# Tuning a helical minibinder against MraZ

The target was MraZ, a bacterial transcriptional regulator, here from the Bacteroidota/Chlorobiota group. Its site spanned strand residues R15, E33, T82, E84, R90 and L92 and loop residues D11, A12, K13, S32, D86 and N87, a largely polar surface carrying both kinds of charge.

Target sequence: MFNSRYECKVDAKGRLALPAKIKAAIPESNGSELYLRYGDDGCLALYTEVEFKKLYNQINSLSDRDPVLRKIKRSFFDGLVTVELDNAGRFLIPKNFMAFASIEKDAYVIGLGSYVEIWSPEKYENNVVSDQAELSELMDKYLS

The starting binder had 64 residues and met the site mainly through the first of two helices.

Starting sequence: SIIRKILKKKRKPLMNQISGYMDIIIEIEENENPSEDDKKKLARSKAIVKRLEAEYAFVMRLLQ

A model of the two together, with the target as the first chain:
């Protein structure tokens, strides 16, 4: 289970080191390969193999005969890459992914339960509910 | 398949080699007064990374 917010830096070669607690939450059976995609709201999303296969199966089941569904498939796969963790838990973020998410030197790594998001700090601050009373009301509304 | 398993096993050693040379490159490039030996090591390390990245990309294409 991935949780918490971590403030990270991207080095001059575009490598990001996963926070130790995020790395420790990756199942050993997964190995060192992760799946990075263009995420919602202009972030990056990072998945284990098991969690990525769930999303992949949904996307891959879309009909190739419908032009709208083909556009979805093209966009999904265009914004997807596999990444490999080195022994220090670092992976390379491709330049087009850095540009998509507006990430330069600073990044937030966010645990979202089954997957991880990687944000520019500025974009993240615009996409979180920081007022705890507002959060409580929204949770009451959407959690029966 | 056996071939896919062999190819998958190549990924991490290649990435670790790439990362090691990237560490060297960053260290030298952050040095404001690199020696002549540092400059030669930098050039060699960049050439090695380029070759290793091409090899990694080839492995990933075969696994596609």
């Amino acid at each position: 289970m991935f949780n918490s917010r971590y403030e990270c830096k991207v080095d001059a070669k575009g490598r990001l080191a996963l926070p130790a607690k995020i790395k420790a939450a990756i199942p050993e059976s997964n190995g060192s390969e992760l799946y990075l995609r263009y995420g919602d709201d202009g972030c990056l999303a990072l998945y284990t193999e098991v969690e990525f296969k769930k999303l992949y199966n949904q996307i891959n089941s879309l009909s190739d005969r419908d032009p709208v569904l083909r556009k979805i498939k093209r966009s999904f796969f265009d914004g997807l890459v596999t990444v490999e963790l080195d022994n220090a838990g670092r992976f390379l973020i491709p330049k087009n992914f850095m540009a998509f998410a507006s990430i330069e030197k600073d990044a937030y790594v966010i645990g979202l339960g089954s997957y991880v998001e990687i944000w520019s700090p500025e974009k993240y601050e615009n996409n979180v509910v920081s007022d705890q009373a507002e959060l409580s009301e929204l949770m009451d509304k959407y959690l029966s | 398949s056996i071939i896919r398993k062999i190819l998958k096993k190549k990924r991490k050693p290649l990435m670790n080699q790439i990362s090691g040379y990237m560490d060297i490159i960053i260290e030298i490039e952050e040095n404001e007064n690199p020696s002549e030996d540092d400059k030669k090591k930098l050039a060699r390390s960049k050439a090695i990374v380029k070759r290793l990245e091409a090899e990694y990309a080839f492995v990933m294409r075969l696994l596609q």

All structures, and all verdicts on whether binding rose, fell or held steady, came from computation rather than measurement. Each mutant was made from the best design so far, the working design, and compared with it. Mutations always refer to the binder.

1. The first mutant was N16L. N16 had rested against target D86 and N87, hydrogen bonding to N87, including its backbone. The predicted effect was strongly negative, and no reliable bound arrangement emerged. Leucine is about the size of asparagine, but its side chain cannot hydrogen bond, which probably left this polar loop without a partner.

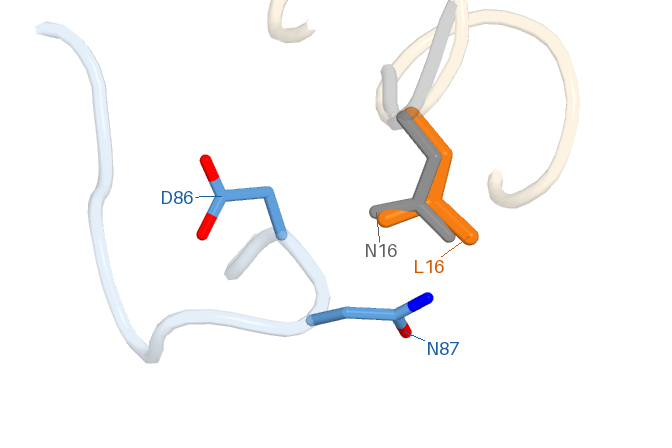
N16L beside target D86 and N87, with the old side chain gray, the new one orange and target residues blue. Each close-up shows one of several predicted models, with close polar atoms joined by dashes; the text follows the consensus of the predictions, so the two can differ.

2. Q17K changed the next residue along, a glutamine with no lasting contact with MraZ. Predicted affinity was essentially unchanged. The lysine found no partner either, which likely explained the indifference, and Q17 stayed.

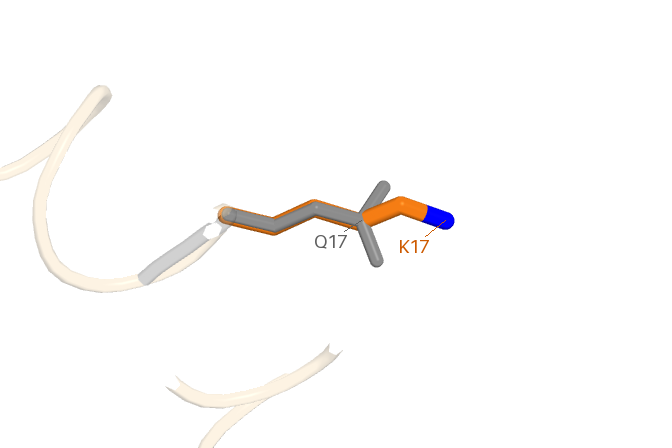
Q17K, with no target residue near enough to draw.

3. K12Y was paired with Y56M. K12 had leaned on target S32 and N87, while Y56, on the second helix, only grazed target E84. The mutant scored far below the working design and could not be placed with confidence. A rigid ring may have fitted poorly where the flexible lysine lay, though losing Y56 could also have mattered.

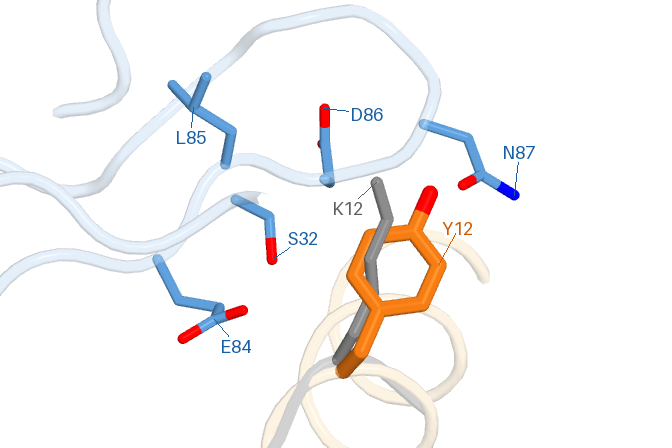
K12Y with target S32, E84, L85, D86 and N87.

4. M22F replaced a methionine lying against target K13 and R15. This mutant came out ahead in the prediction and became the working design. Phenylalanine kept the same partners. Lysine and arginine have long hydrocarbon stems beneath their charged tips, and a flat aromatic ring plausibly covered these better than methionine had.

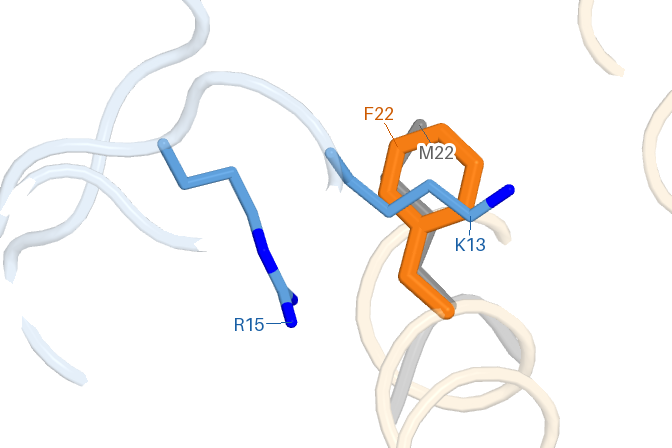
M22F next to target K13 and R15.

5. Next came I25L with Y56H. I25 had packed against target K13, and Y56 brushed target E84. Predicted affinity was much lower. L25 still met K13, and binder E29 even gained a salt bridge to it, while H56 made no persistent contact. These modest shifts did not explain so large a drop.

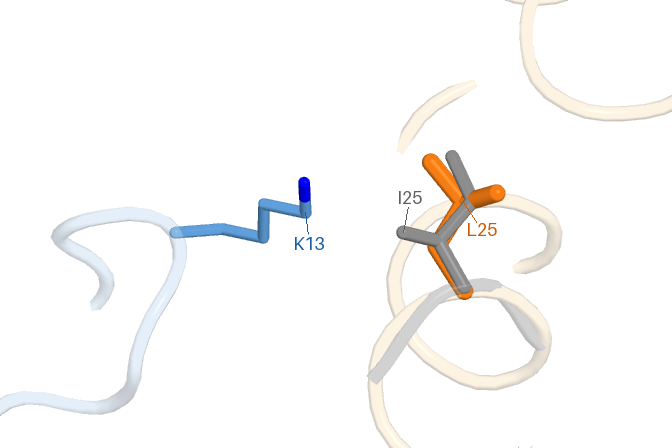
I25L alongside target K13.

6. K12R and D23E each preserved a charge. K12 had touched target S32, and D23 formed salt bridges with target R15 and R90. The pair was expected to hurt badly, and no convincing complex was found. Charge alone was evidently not enough: glutamate's extra carbon may have misplaced the acid, or arginine's broader tip may have crowded position 12.

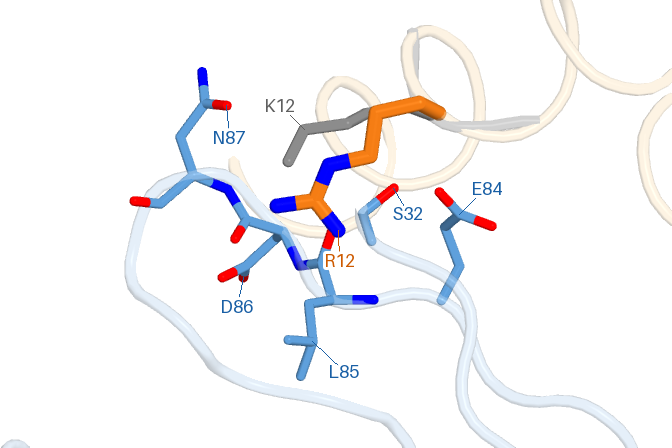
K12R near target S32, E84, L85, D86 and N87.

7. S19D and F22N altered the middle of the interface. S19 had nestled against target D86, hydrogen bonding to it and making a backbone hydrogen bond with target R15; F22 covered target K13 and R15. The mutant fell far behind in the prediction, with its placement uncertain. An aspartate beside D86 would invite repulsion, and asparagine offers little nonpolar surface, so either could have been responsible.

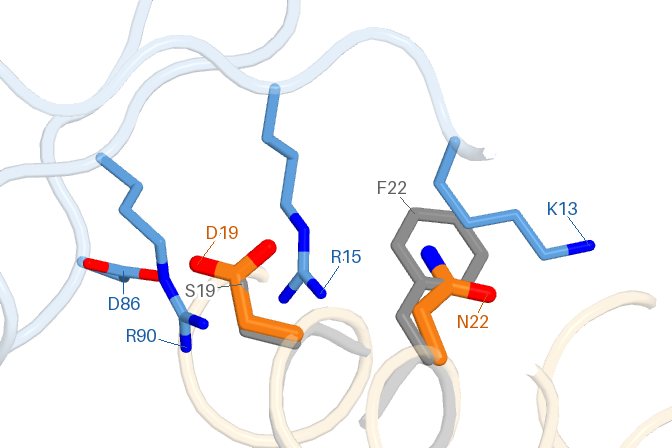
S19D and F22N among target K13, R15, D86 and R90.

8. R11I was combined with F22S. R11 had lain against target E33 and E84 in salt bridges, and F22 rested on target K13 and R15. The predicted effect was severely negative, leaving no trustworthy binding geometry. Isoleucine cannot pair with acids and serine cannot replace a ring's packing, so two separate patches probably suffered.

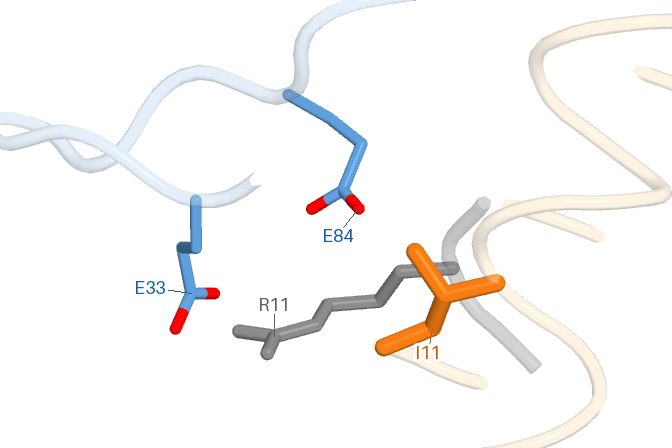
R11I with target E33 and E84.

9. N16H and D23G replaced the asparagine that hydrogen bonded to target N87 and the aspartate that paired with target R15 and R90. This mutant scored well below the working design, without a dependable pose. Histidine may not have reproduced the amide's geometry, while glycine removed the acid and tends to loosen helices.

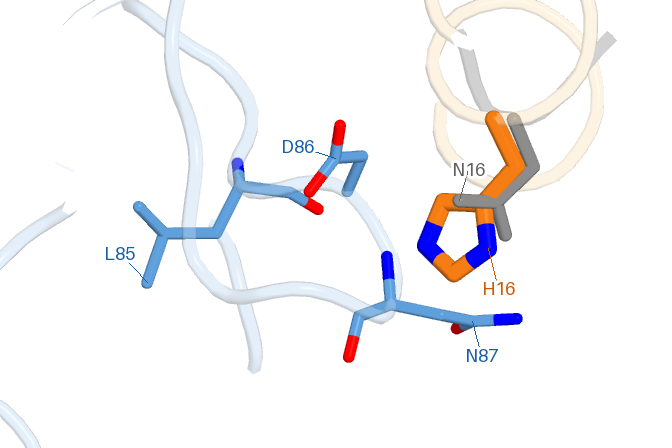
N16H beside target L85, D86 and N87.

10. K12L came with D23Y, exchanging the lysine on target S32 and the aspartate facing target R15 and R90. Predicted affinity dropped sharply, and the binder's position was left unresolved. Tyrosine can stack on arginine but cannot offset its charge, a plausible cause, although the leucine's share was unknown.

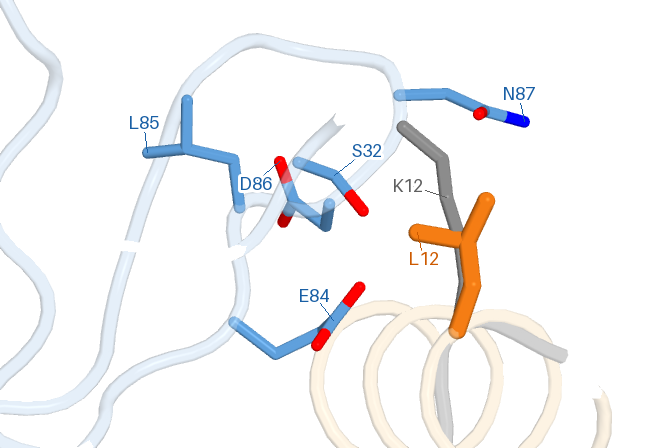
K12L with target S32, E84, L85, D86 and N87.

11. S19N alone modestly enlarged the serine that hydrogen bonded with target D86 and R15. It was expected to hurt considerably. Asparagine retained those bonds and added another to R15, but no longer packed against D86. A snug fit for a small side chain seemed to matter more here than extra hydrogen bonding.

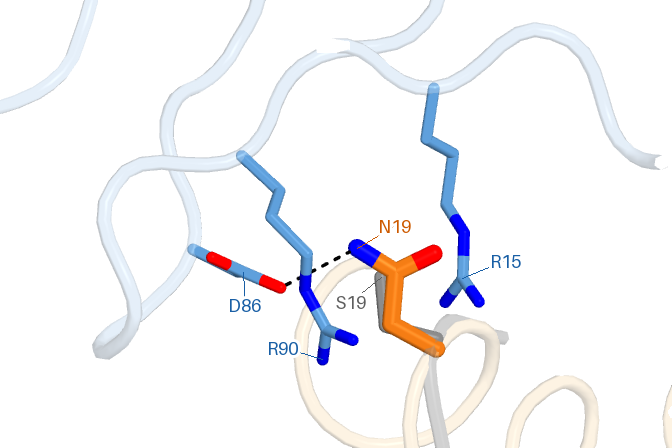
S19N amid target R15, D86 and R90.

12. I25Q and M60D changed the isoleucine against target K13 and a second-helix methionine that just reached target T82. The predicted effect was positive, and both mutations entered the working design. Q25 packed on K13 and also hydrogen bonded to it. Elsewhere in the binder, E29 gained a salt bridge to K13, Y56 a hydrogen bond to target E84, and M15 contact with target D86, while R11 lost its packing on target E33 and I26 on target A12. D60 sat near the like-charged E33, so better pairing around K13 seemed the likelier benefit, though neither mutation was tested alone.

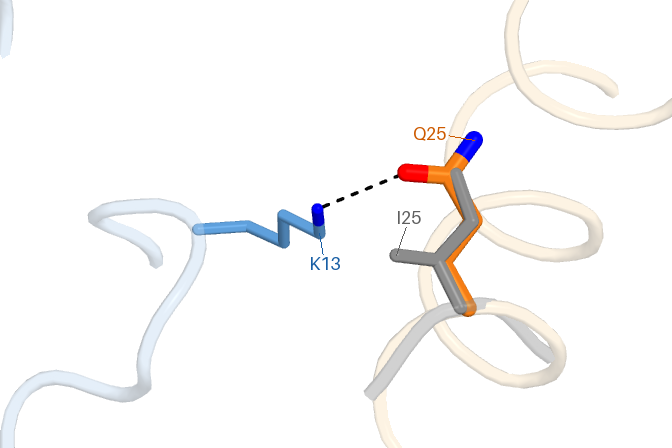
I25Q next to target K13.

13. K5R swapped one basic residue for another near the binder's N-terminus, where the lysine had no regular target partner. The prediction was about level. Arginine also stayed clear of MraZ, presumably leaving the interface undisturbed, and K5 was retained.

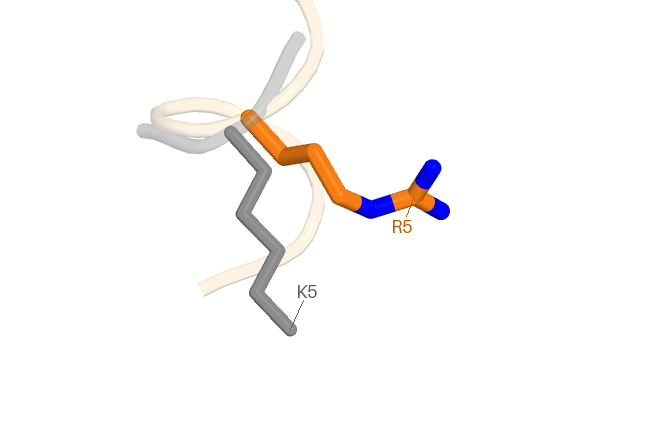
K5R, with no target residue within drawing range.

14. F22M and Q25I restored two starting residues. F22 by now touched target L92 as well as K13 and R15, and Q25 hydrogen bonded to K13. The mutant scored below the working design. Binder I26 regained target A12, but the L92 contact, the hydrogen bond and binder E29's salt bridge to K13 all disappeared. This fitted the idea that the ring and the amide were useful, without separating their contributions.

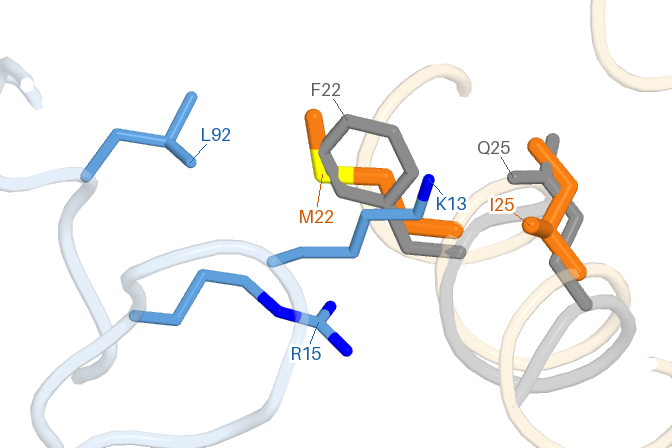
F22M and Q25I with target K13, R15 and L92.

15. F22Y and Y56E altered the ring on target K13, R15 and L92 and the tyrosine that packed and hydrogen bonded with target E84. Predicted affinity was far lower, and no credible pose remained. E56 would have set an acid against an acid, and the added hydroxyl at position 22 may have lacked room.

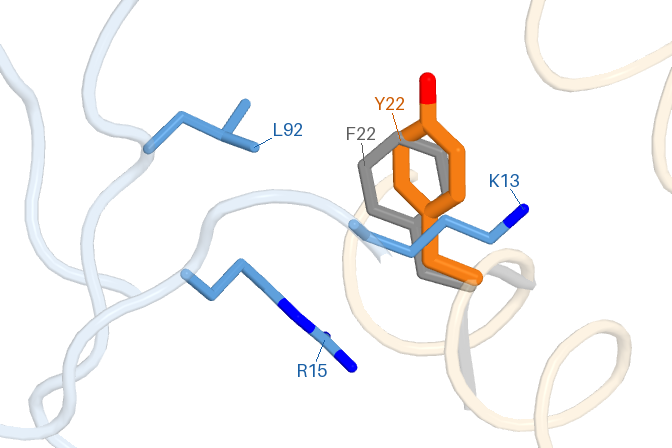
F22Y near target K13, R15 and L92.

16. Y56E was also tried with K8D. K8 had formed a salt bridge with target E33, and Y56 hydrogen bonded to target E84. This pair came out a long way behind in the prediction, with no settled binding mode. Both mutations probably brought negative charge toward the target's glutamates. Y56E was thus common to two large losses, though never isolated.

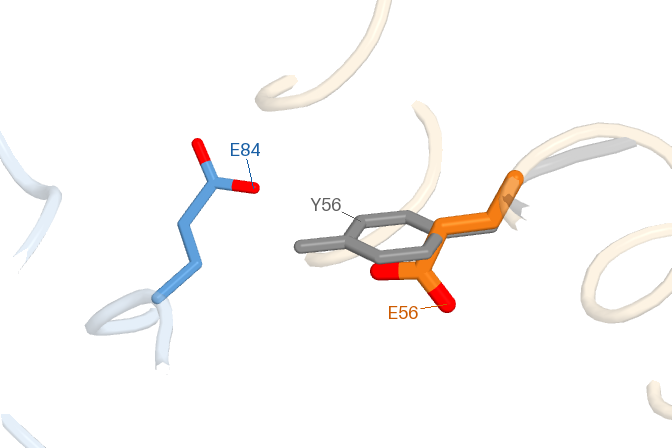
Y56E beside target E84.

17. K10R and P13S changed two first-helix residues, neither in sustained contact with MraZ. The mutant scored above the working design and replaced it. Neither new side chain engaged the target steadily, and binder Y56 lost its hydrogen bond to target E84, so contacts did not explain the gain. Proline lacks the backbone NH that a helix needs, and removing it may have steadied the binding helix, although K10R could have contributed.

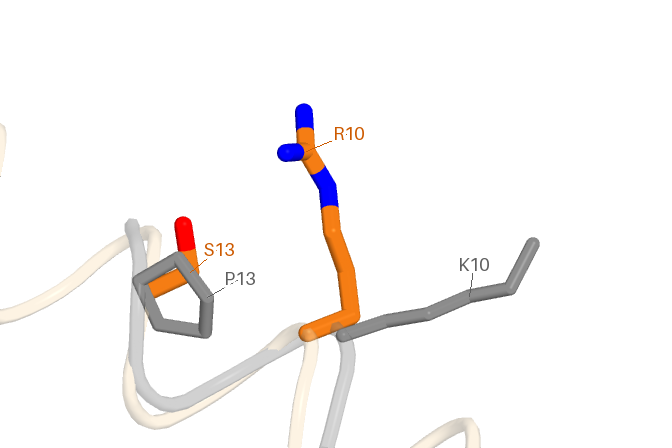
K10R and P13S, with no target residue close enough to show.

18. D23Q and I26A replaced the acid paired with target R15 and R90 and the isoleucine resting on target D11 and K13. The predicted effect was heavily negative, and the complex could not be modelled confidently. Glutamine cannot form salt bridges and alanine has little reach, so both charge pairing and packing were probably lost.

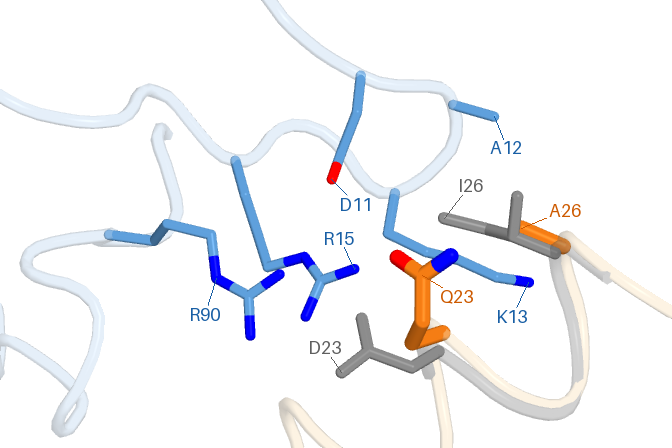
D23Q and I26A among target D11, A12, K13, R15 and R90.

19. M15Q was joined by Q25R. M15 had lain across target E84, D86 and L92, and Q25 hydrogen bonded to target K13. The mutations were expected to hurt greatly, and gave no reliable placement. Glutamine may have been too polar beside L92, while arginine would have brought like charge to K13.

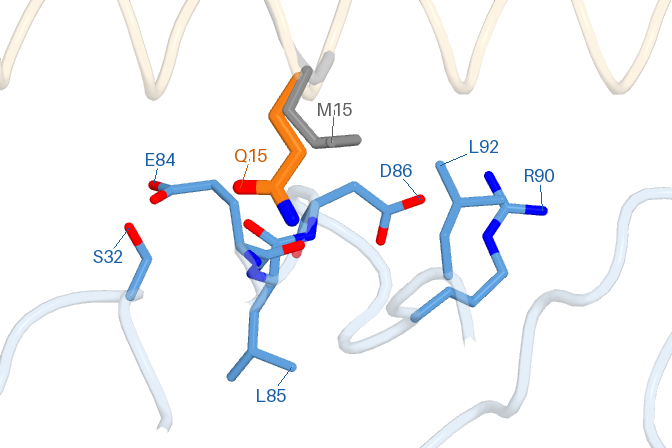
M15Q with target S32, E84, L85, D86, R90 and L92.

The best design overall was mutant 17, carrying K10R, P13S, M22F, I25Q and M60D. It came out far ahead of the start in the prediction, with a confidently modelled interface.

Final sequence: SIIRKILKKRRKSLMNQISGYFDIQIEIEENENPSEDDKKKLARSKAIVKRLEAEYAFVDRLLQ

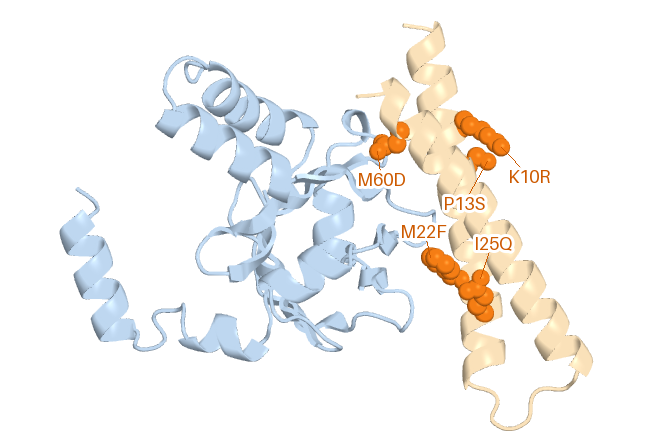
The final complex, with MraZ pale blue, the binder pale orange and side chains differing from the start as orange spheres.

For this target, the predictions favored one helix face that matched the site's changing chemistry. At one end, binder R11 supplied positive charge to target E33 and E84, K12 lay on target S32, and M15 offered a flexible nonpolar chain to target E84, D86 and L92. In the middle, single mutations gave the clearest evidence, favoring asparagine at 16 to hydrogen bond with target N87, a small serine at 19 against target D86, and phenylalanine at 22 over target K13, R15 and L92.

Paired mutations gave less certain support to a short acid at 23 for target R15 and R90, glutamine at 25 for target K13, and a bulky nonpolar residue at 26 against target D11 and K13. Binder E29 added a salt bridge to K13, and Y56 backed the interface at target E84.

The predictions argued against losing hydrogen bonding at 16 or enlarging 19. More tentatively, they discouraged replacing K12, D23 or Y56, putting acids at 8 or 56 or a base at 25, and leaving a proline within the binding helix.